# Mutating a nanobody against a Flavobacteriales gliding motility protein

The site on this gliding motility protein from a Flavobacteriales bacterium posed a problem of mixed chemistry. Its strands and loops placed aliphatic and aromatic side chains among acids, amides and a lysine, so a binder had to cover nonpolar surface without stranding polar groups. The binder was a 114-residue nanobody (VHH). All structures and binding effects described here were computed, and none was measured.

Target sequence: MKLFFCFLFLISSILSFSNEKINEEIIDDIVTKISGYKNISIDFDLLYENISLDIKTNKKGKLILENDKFSIDLDEQIIINNGDIQWTYLKDINEVQISNNELTVGVSNLSDLFKISKNDYKILFLKDEVNFYLIELIPKTIKSFIKIQIKFQKQNKEISEIKVFDKEGGKFIYSINKLKYDLEINSFYFDTSKFPGIEIIDLR

Starting nanobody: QVQLQESGGGLVQAGGSLRLSCAASGSDFYGAPMGWYRQAPGKQREFVAISRGENTYAAGSVKGRFTISRDNAKNTVYLQMNSLEPEDTAVYYCNVNAEFDKYWGQGTQVTVSA

Numbering runs sequentially along each chain and follows no antibody scheme. Each mutant was made from, and compared with, the best design so far, called the template. Mutated residues belong to the binder, and their contact partners to the target.

## Y57F/F100G

Tyr57 in CDR2 hydrogen-bonded to the backbone of target Ile200 and packed against Ile201, while Phe100 in CDR3 lay against Tyr48, Ile55 and Phe172. Introduced into the template, Y57F/F100G produced a large predicted loss in binding. No reliable complex emerged. Removing a hydroxyl and an entire ring probably cost both polar and nonpolar contact, in unknown proportions.

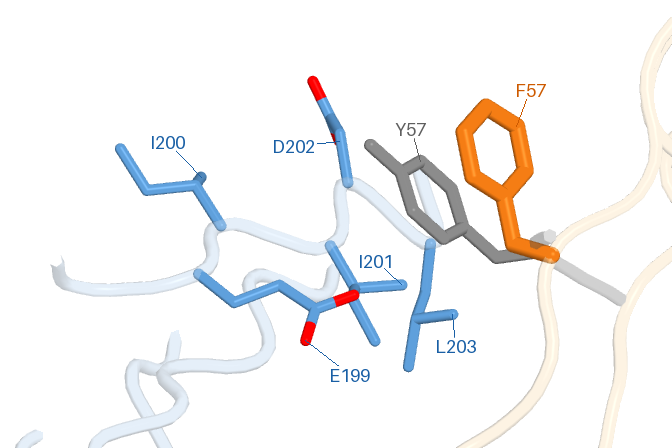
Y57F near target Ile200 and Ile201, with the old side chain gray, the new one orange and target residues blue. Each close-up shows one of several predicted models, with close polar atoms joined by dashes; the text counts only contacts that most of the models share.

## R52A/E99P

Arg52 in CDR2 hydrogen-bonded to target Ser99 and touched Leu203; Glu99 in CDR3 rested on Val105. Modelled with the target, R52A/E99P was seemingly a much weaker binder. Ala52 kept only Leu203, and Pro99 met Gly106 and made a backbone bond to Gln77. The binder's Gln1 lost its backbone pairing with Leu53. Either the lost charge at 52 or a stiffened CDR3 could have been responsible.

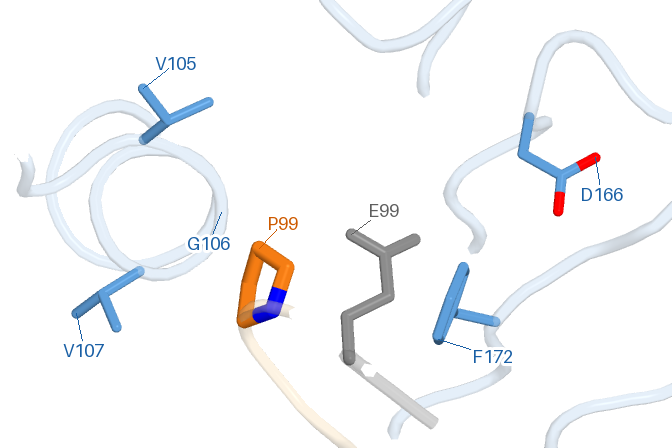
E99P beside target Val105, Gly106 and Val107.

## P33L/N55W/N97Q

Pro33 in CDR1 grazed target Gln97, Asn55 in CDR2 bonded to the Leu203 backbone, and Asn97 in CDR3 lay loosely near Gln77, Thr88 and Leu90. With P33L/N55W/N97Q, the predicted hold was far looser. Leu33 reached Val105, Trp55 covered Leu103 and Leu203, and the new glutamine bonded to target Gln97. The binder also shifted, suggesting that the combined bulk did not fit the original arrangement.

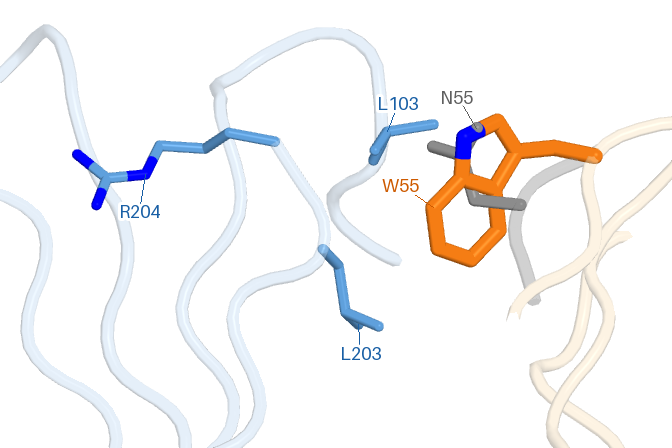
N55W with target Leu103, Leu203 and Arg204.

## D101E

Asp101 in CDR3 hydrogen-bonded to target Thr57 and formed a salt bridge with Lys59, close to the like-charged Glu76. D101E produced no net change in predicted binding. Glutamate packed against Thr57 instead of bonding to it, but kept both the attraction and the repulsion, which probably left the balance intact.

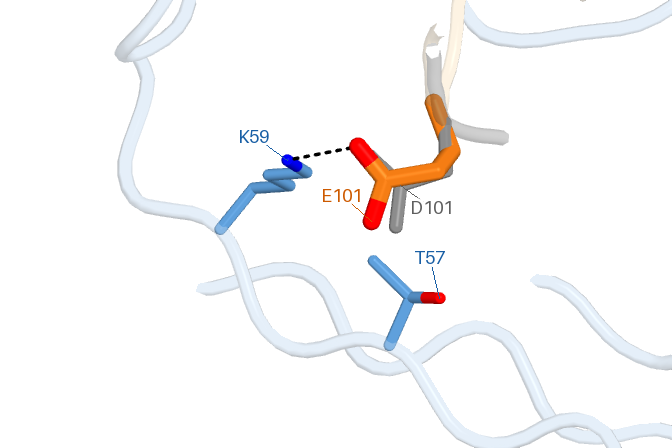
D101E beside target Thr57 and Lys59.

## K102L

Lys102 in CDR3 formed a salt bridge with target Asp92. The modelled K102L mutant appeared to be a stronger binder and became the template. Leucine packed against Leu90, and its backbone bonded to Glu76. Elsewhere, binder Arg52 gained hydrogen bonds to Thr88 and Gln97, while binder Phe100 left Tyr48 and Ile55. Nonpolar packing, with the accompanying resettling, apparently outweighed an ion pair that water may already have weakened.

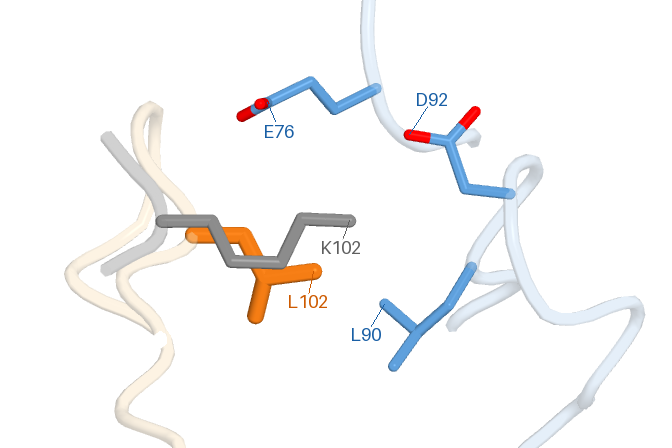
K102L among target Glu76, Leu90 and Asp92.

## I50M

Ile50 in CDR2 now packed against target Gln97 and Leu203. After I50M, the computed hold was looser. Methionine kept both partners, but binder Arg52 lost its bonds to Thr88 and Gln97. A flexible, unbranched chain may have supported this region less well.

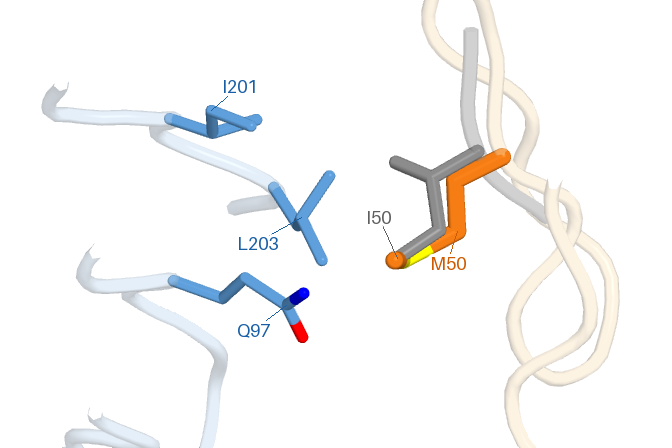
I50M with target Gln97, Ile201 and Leu203.

## R52M/F100E

Besides those hydrogen bonds, Arg52 formed a salt bridge with target Glu102 and touched Leu203. Phe100 sat among Leu46, Leu74, Gly106 and Phe172. R52M/F100E caused a large loss in predicted binding. Met52 merely packed against Ser99 and Leu203, while Glu100 bonded to Tyr174 and, through its backbone, Lys59. Losing the salt bridge and putting an acid into nonpolar surroundings were both plausible costs.

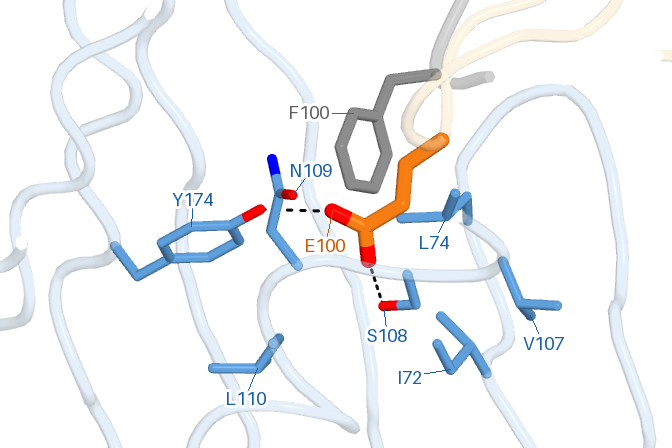
F100E near target Leu74, Val107 and Tyr174.

## Y57R/E99Q

Tyr57 lay against target Ile201 and Leu203, while Glu99 bonded to the backbone of Val105 and Gly106 and, through its own backbone, to Gln77. In the model, Y57R/E99Q seemed no different as a binder and was not retained. Arg57 preserved the packing and added bonds to the Asp202 and Arg204 backbone, whereas Gln99 turned to Tyr48. Gains and losses may have cancelled.

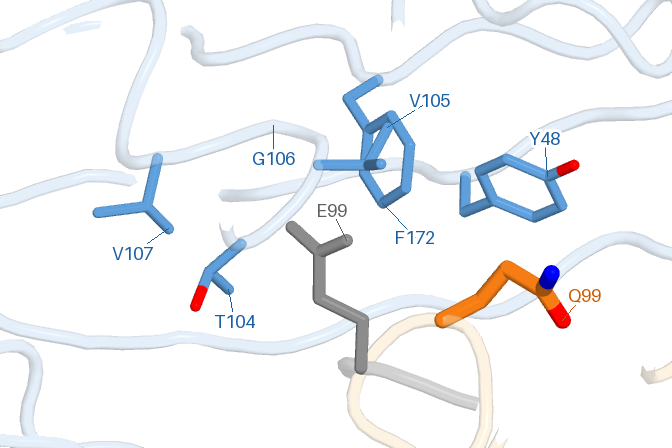
E99Q with target Tyr48, Val105 and Gly106.

## I50F

I50F placed a ring where isoleucine met target Gln97 and Leu203. The predicted grip was far looser. Phenylalanine touched the same partners, and binder Arg52 again lost its bonds to Thr88 and Gln97. The ring was probably too bulky for this space.

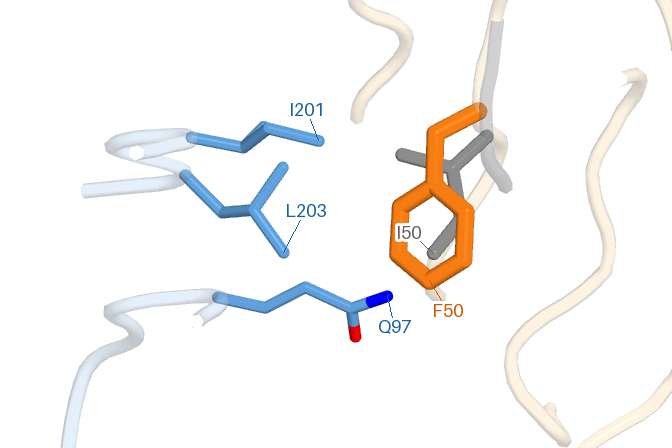
I50F beside target Gln97, Ile201 and Leu203.

## G26A/R52Y/L102G

Gly26 in CDR1 only brushed target Leu53 and Ile55, Arg52 paired with Glu102, and Leu102 covered Leu90. G26A/R52Y/L102G sharply reduced predicted binding. No dependable pose was obtained, so blame could not be assigned, although both the charge at 52 and the side chain at 102 had been removed.

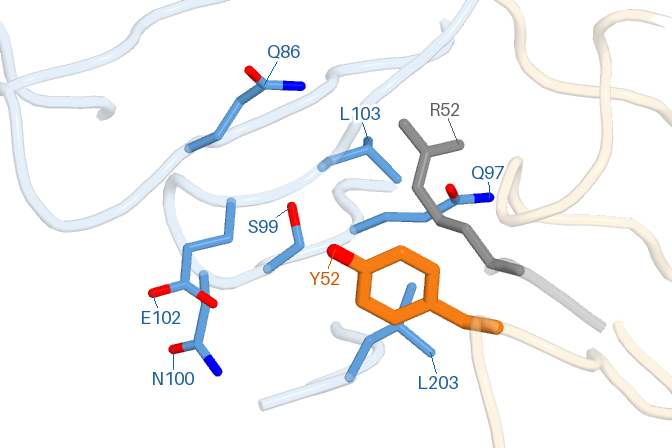
R52Y near target Gln97, Ser99, Glu102 and Leu203.

## R52K

R52K exchanged the guanidinium group that engaged target Thr88, Gln97 and Glu102 for an amine. The modelled mutant appeared to bind about as well, and the template stood. Lysine bonded to Ser99 instead but kept the Glu102 salt bridge and Leu203 contact. A long cation therefore seemed sufficient, and lost arginine hydrogen bonds alone were unlikely to explain the results at position 50.

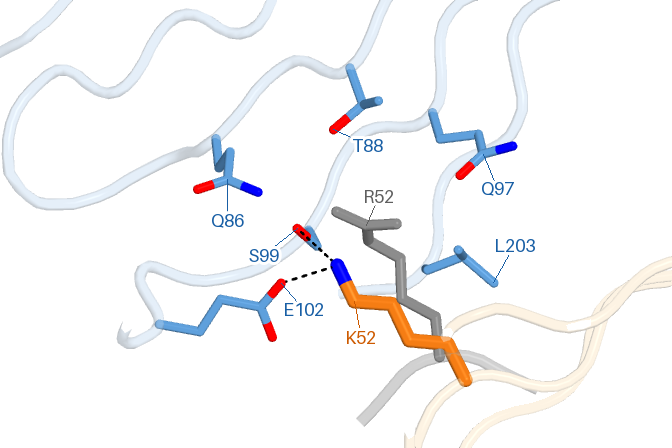
R52K among target Thr88, Gln97, Ser99 and Glu102.

## R52I/N97S

Arg52 bridged to target Glu102, and Asn97 hydrogen-bonded to Gln77. With R52I/N97S, the expected hold was far looser. The complex could not be modelled with confidence. This matched the other mutants lacking a cation at 52, although each carried additional mutations.

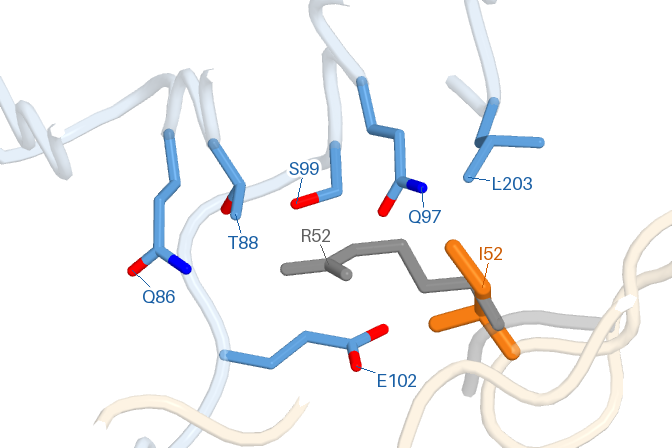
R52I with target Thr88, Gln97, Glu102 and Leu203.

## D101F

Asp101 still touched target Thr57 and paired with Lys59 near Glu76. D101F left predicted binding essentially unchanged and was not kept. The ring lay against Tyr48, Thr57 and Lys59. Added packing and relief from the neighbouring acid may have offset the lost salt bridge.

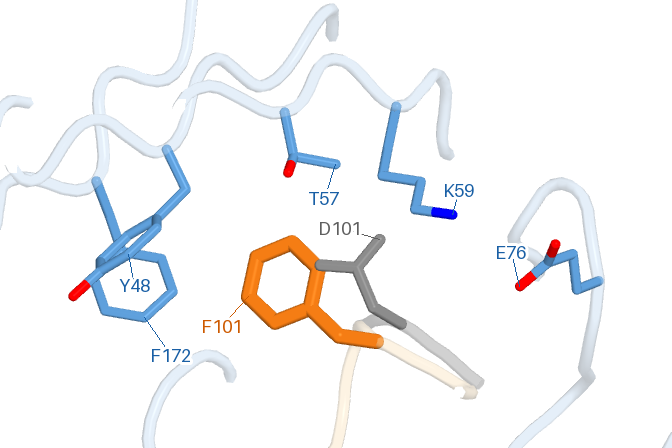
D101F near target Tyr48, Thr57, Lys59 and Glu76.

## I50P

I50P replaced the isoleucine resting on target Gln97 and Leu203 with proline. In the modelled complex, this was seemingly a much weaker binder. Proline reached only Leu203, and binder Phe100 lost Phe172. Its short reach and missing backbone NH may have disturbed the local fit.

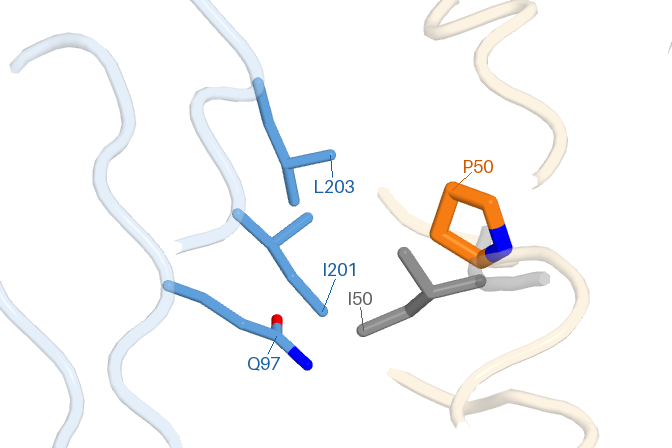
I50P with target Gln97, Ile201 and Leu203.

## N55R/E99Y

Asn55 bonded to the backbone of target Leu203, and Glu99 engaged Gln77 and the loop from Thr104 to Gly106. N55R/E99Y tightened the predicted hold and became the template. Arg55 added a bond to the Arg204 backbone. Tyr99 packed against Tyr48 and Ile55 and bonded to Glu168, while binder Phe100 gained Ile79, Thr104 and a backbone bond to Gln77. Tyrosine plausibly suited a nonpolar patch bordered by an acid, though its contribution was not isolated.

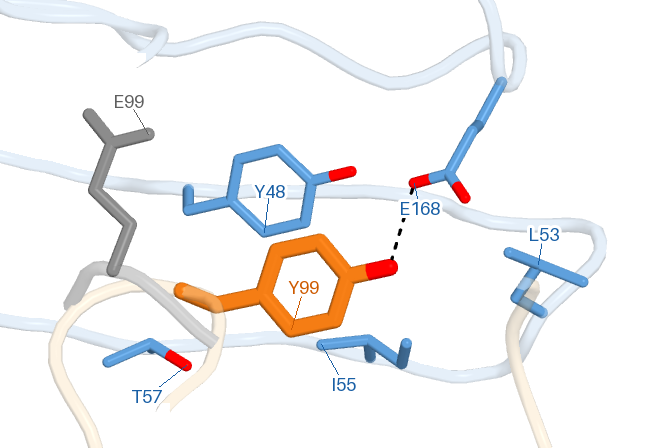
E99Y near target Tyr48, Ile55 and Glu168, with the old binder laid onto the new pose.

## R55N/F100L/D101T

Arg55 bonded to the backbone of target Leu203 and Arg204, Phe100 filled a hollow including Leu46, Leu74, Val107 and Phe172, and Asp101 engaged Thr57 and Lys59. R55N/F100L/D101T produced a gain in predicted binding and became the template. The restored Asn55 bonded to Leu203, so arginine was evidently dispensable. Leu100 kept Leu74, Val107 and Phe172, and Thr101 hydrogen-bonded to Lys59 without placing a charge near Glu76. That relief may have helped, although D101F had shown that removing the acid did not guarantee a gain.

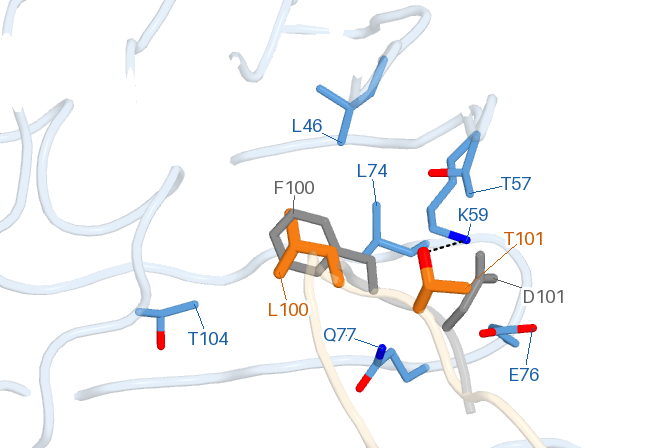
F100L and D101T near target Leu46, Thr57, Lys59, Leu74 and Glu76.

## N97E/L100F/L102I

Asn97 bonded to target Gln77, Leu100 occupied the nonpolar hollow, and Leu102 covered Leu90. Modelled with the target, N97E/L100F/L102I seemed no different as a binder and was not adopted. Glu97 bonded to target Gln97 but approached the like-charged Glu95. Phe100 regained broader packing, and Ile102 reproduced leucine's contacts. The hydrophobic exchanges seemed tolerated, though opposing effects could have been hidden.

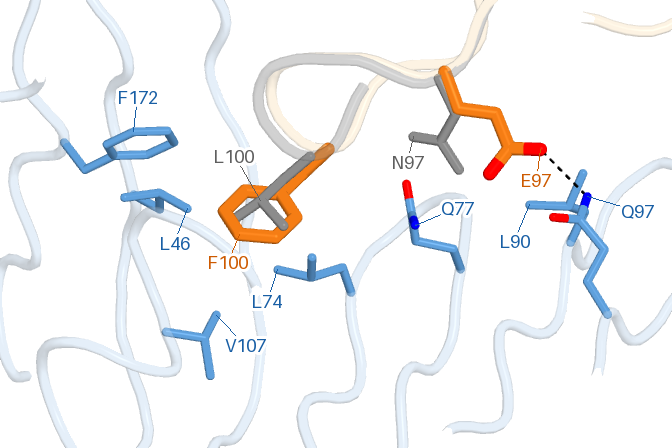
L100F and N97E with target Leu74, Gln77, Leu90, Gln97 and Phe172.

## The resulting design

The best design overall carried E99Y/F100L/D101T/K102L, all in CDR3. Its interface was modelled with confidence, and its predicted binding was far better than that of the starting nanobody.

Final sequence: QVQLQESGGGLVQAGGSLRLSCAASGSDFYGAPMGWYRQAPGKQREFVAISRGENTYAAGSVKGRFTISRDNAKNTVYLQMNSLEPEDTAVYYCNVNAYLTLYWGQGTQVTVSA

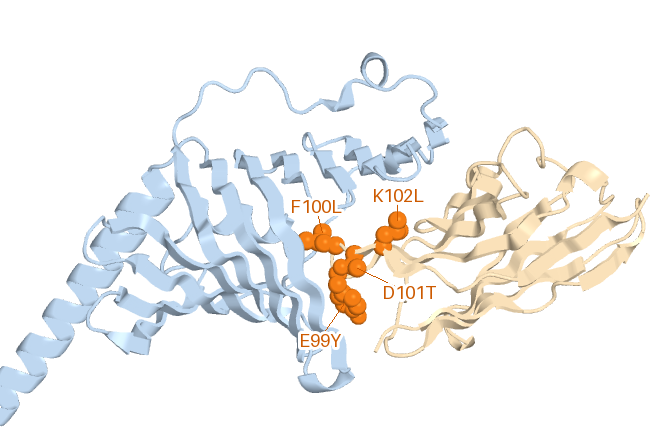
The final complex, with the target pale blue, the binder pale orange and side chains differing from the start as orange spheres.

## What the target asked of a binder

The predictions favored a largely nonpolar, uncharged stretch in CDR3: tyrosine at 99 against target Tyr48, Ile55 and Glu168; leucine or phenylalanine at 100 against Leu74, Val107 and Phe172; and leucine, or possibly isoleucine, at 102 against Leu90. Position 101 was permissive, with threonine beside Lys59 in the best design.

In CDR2 they favored isoleucine at 50 and arginine or lysine at 52, facing target Glu102. Binder Asn55 and Tyr57 met the segment from Ile201 to Leu203. Framework contacts remained untested: binder Gln1 paired with the backbone of Leu53 and Asp54, Tyr37 and Trp104 met Ile93, and Phe47 met Glu199 and Ile201.

The clearest mutations to avoid were methionine, phenylalanine and proline at 50. On the weaker evidence of combined mutants, the predictions also disfavored an uncharged residue at 52, glycine or glutamate at 100, glycine at 102, and simultaneous enlargement of positions 33, 55 and 97.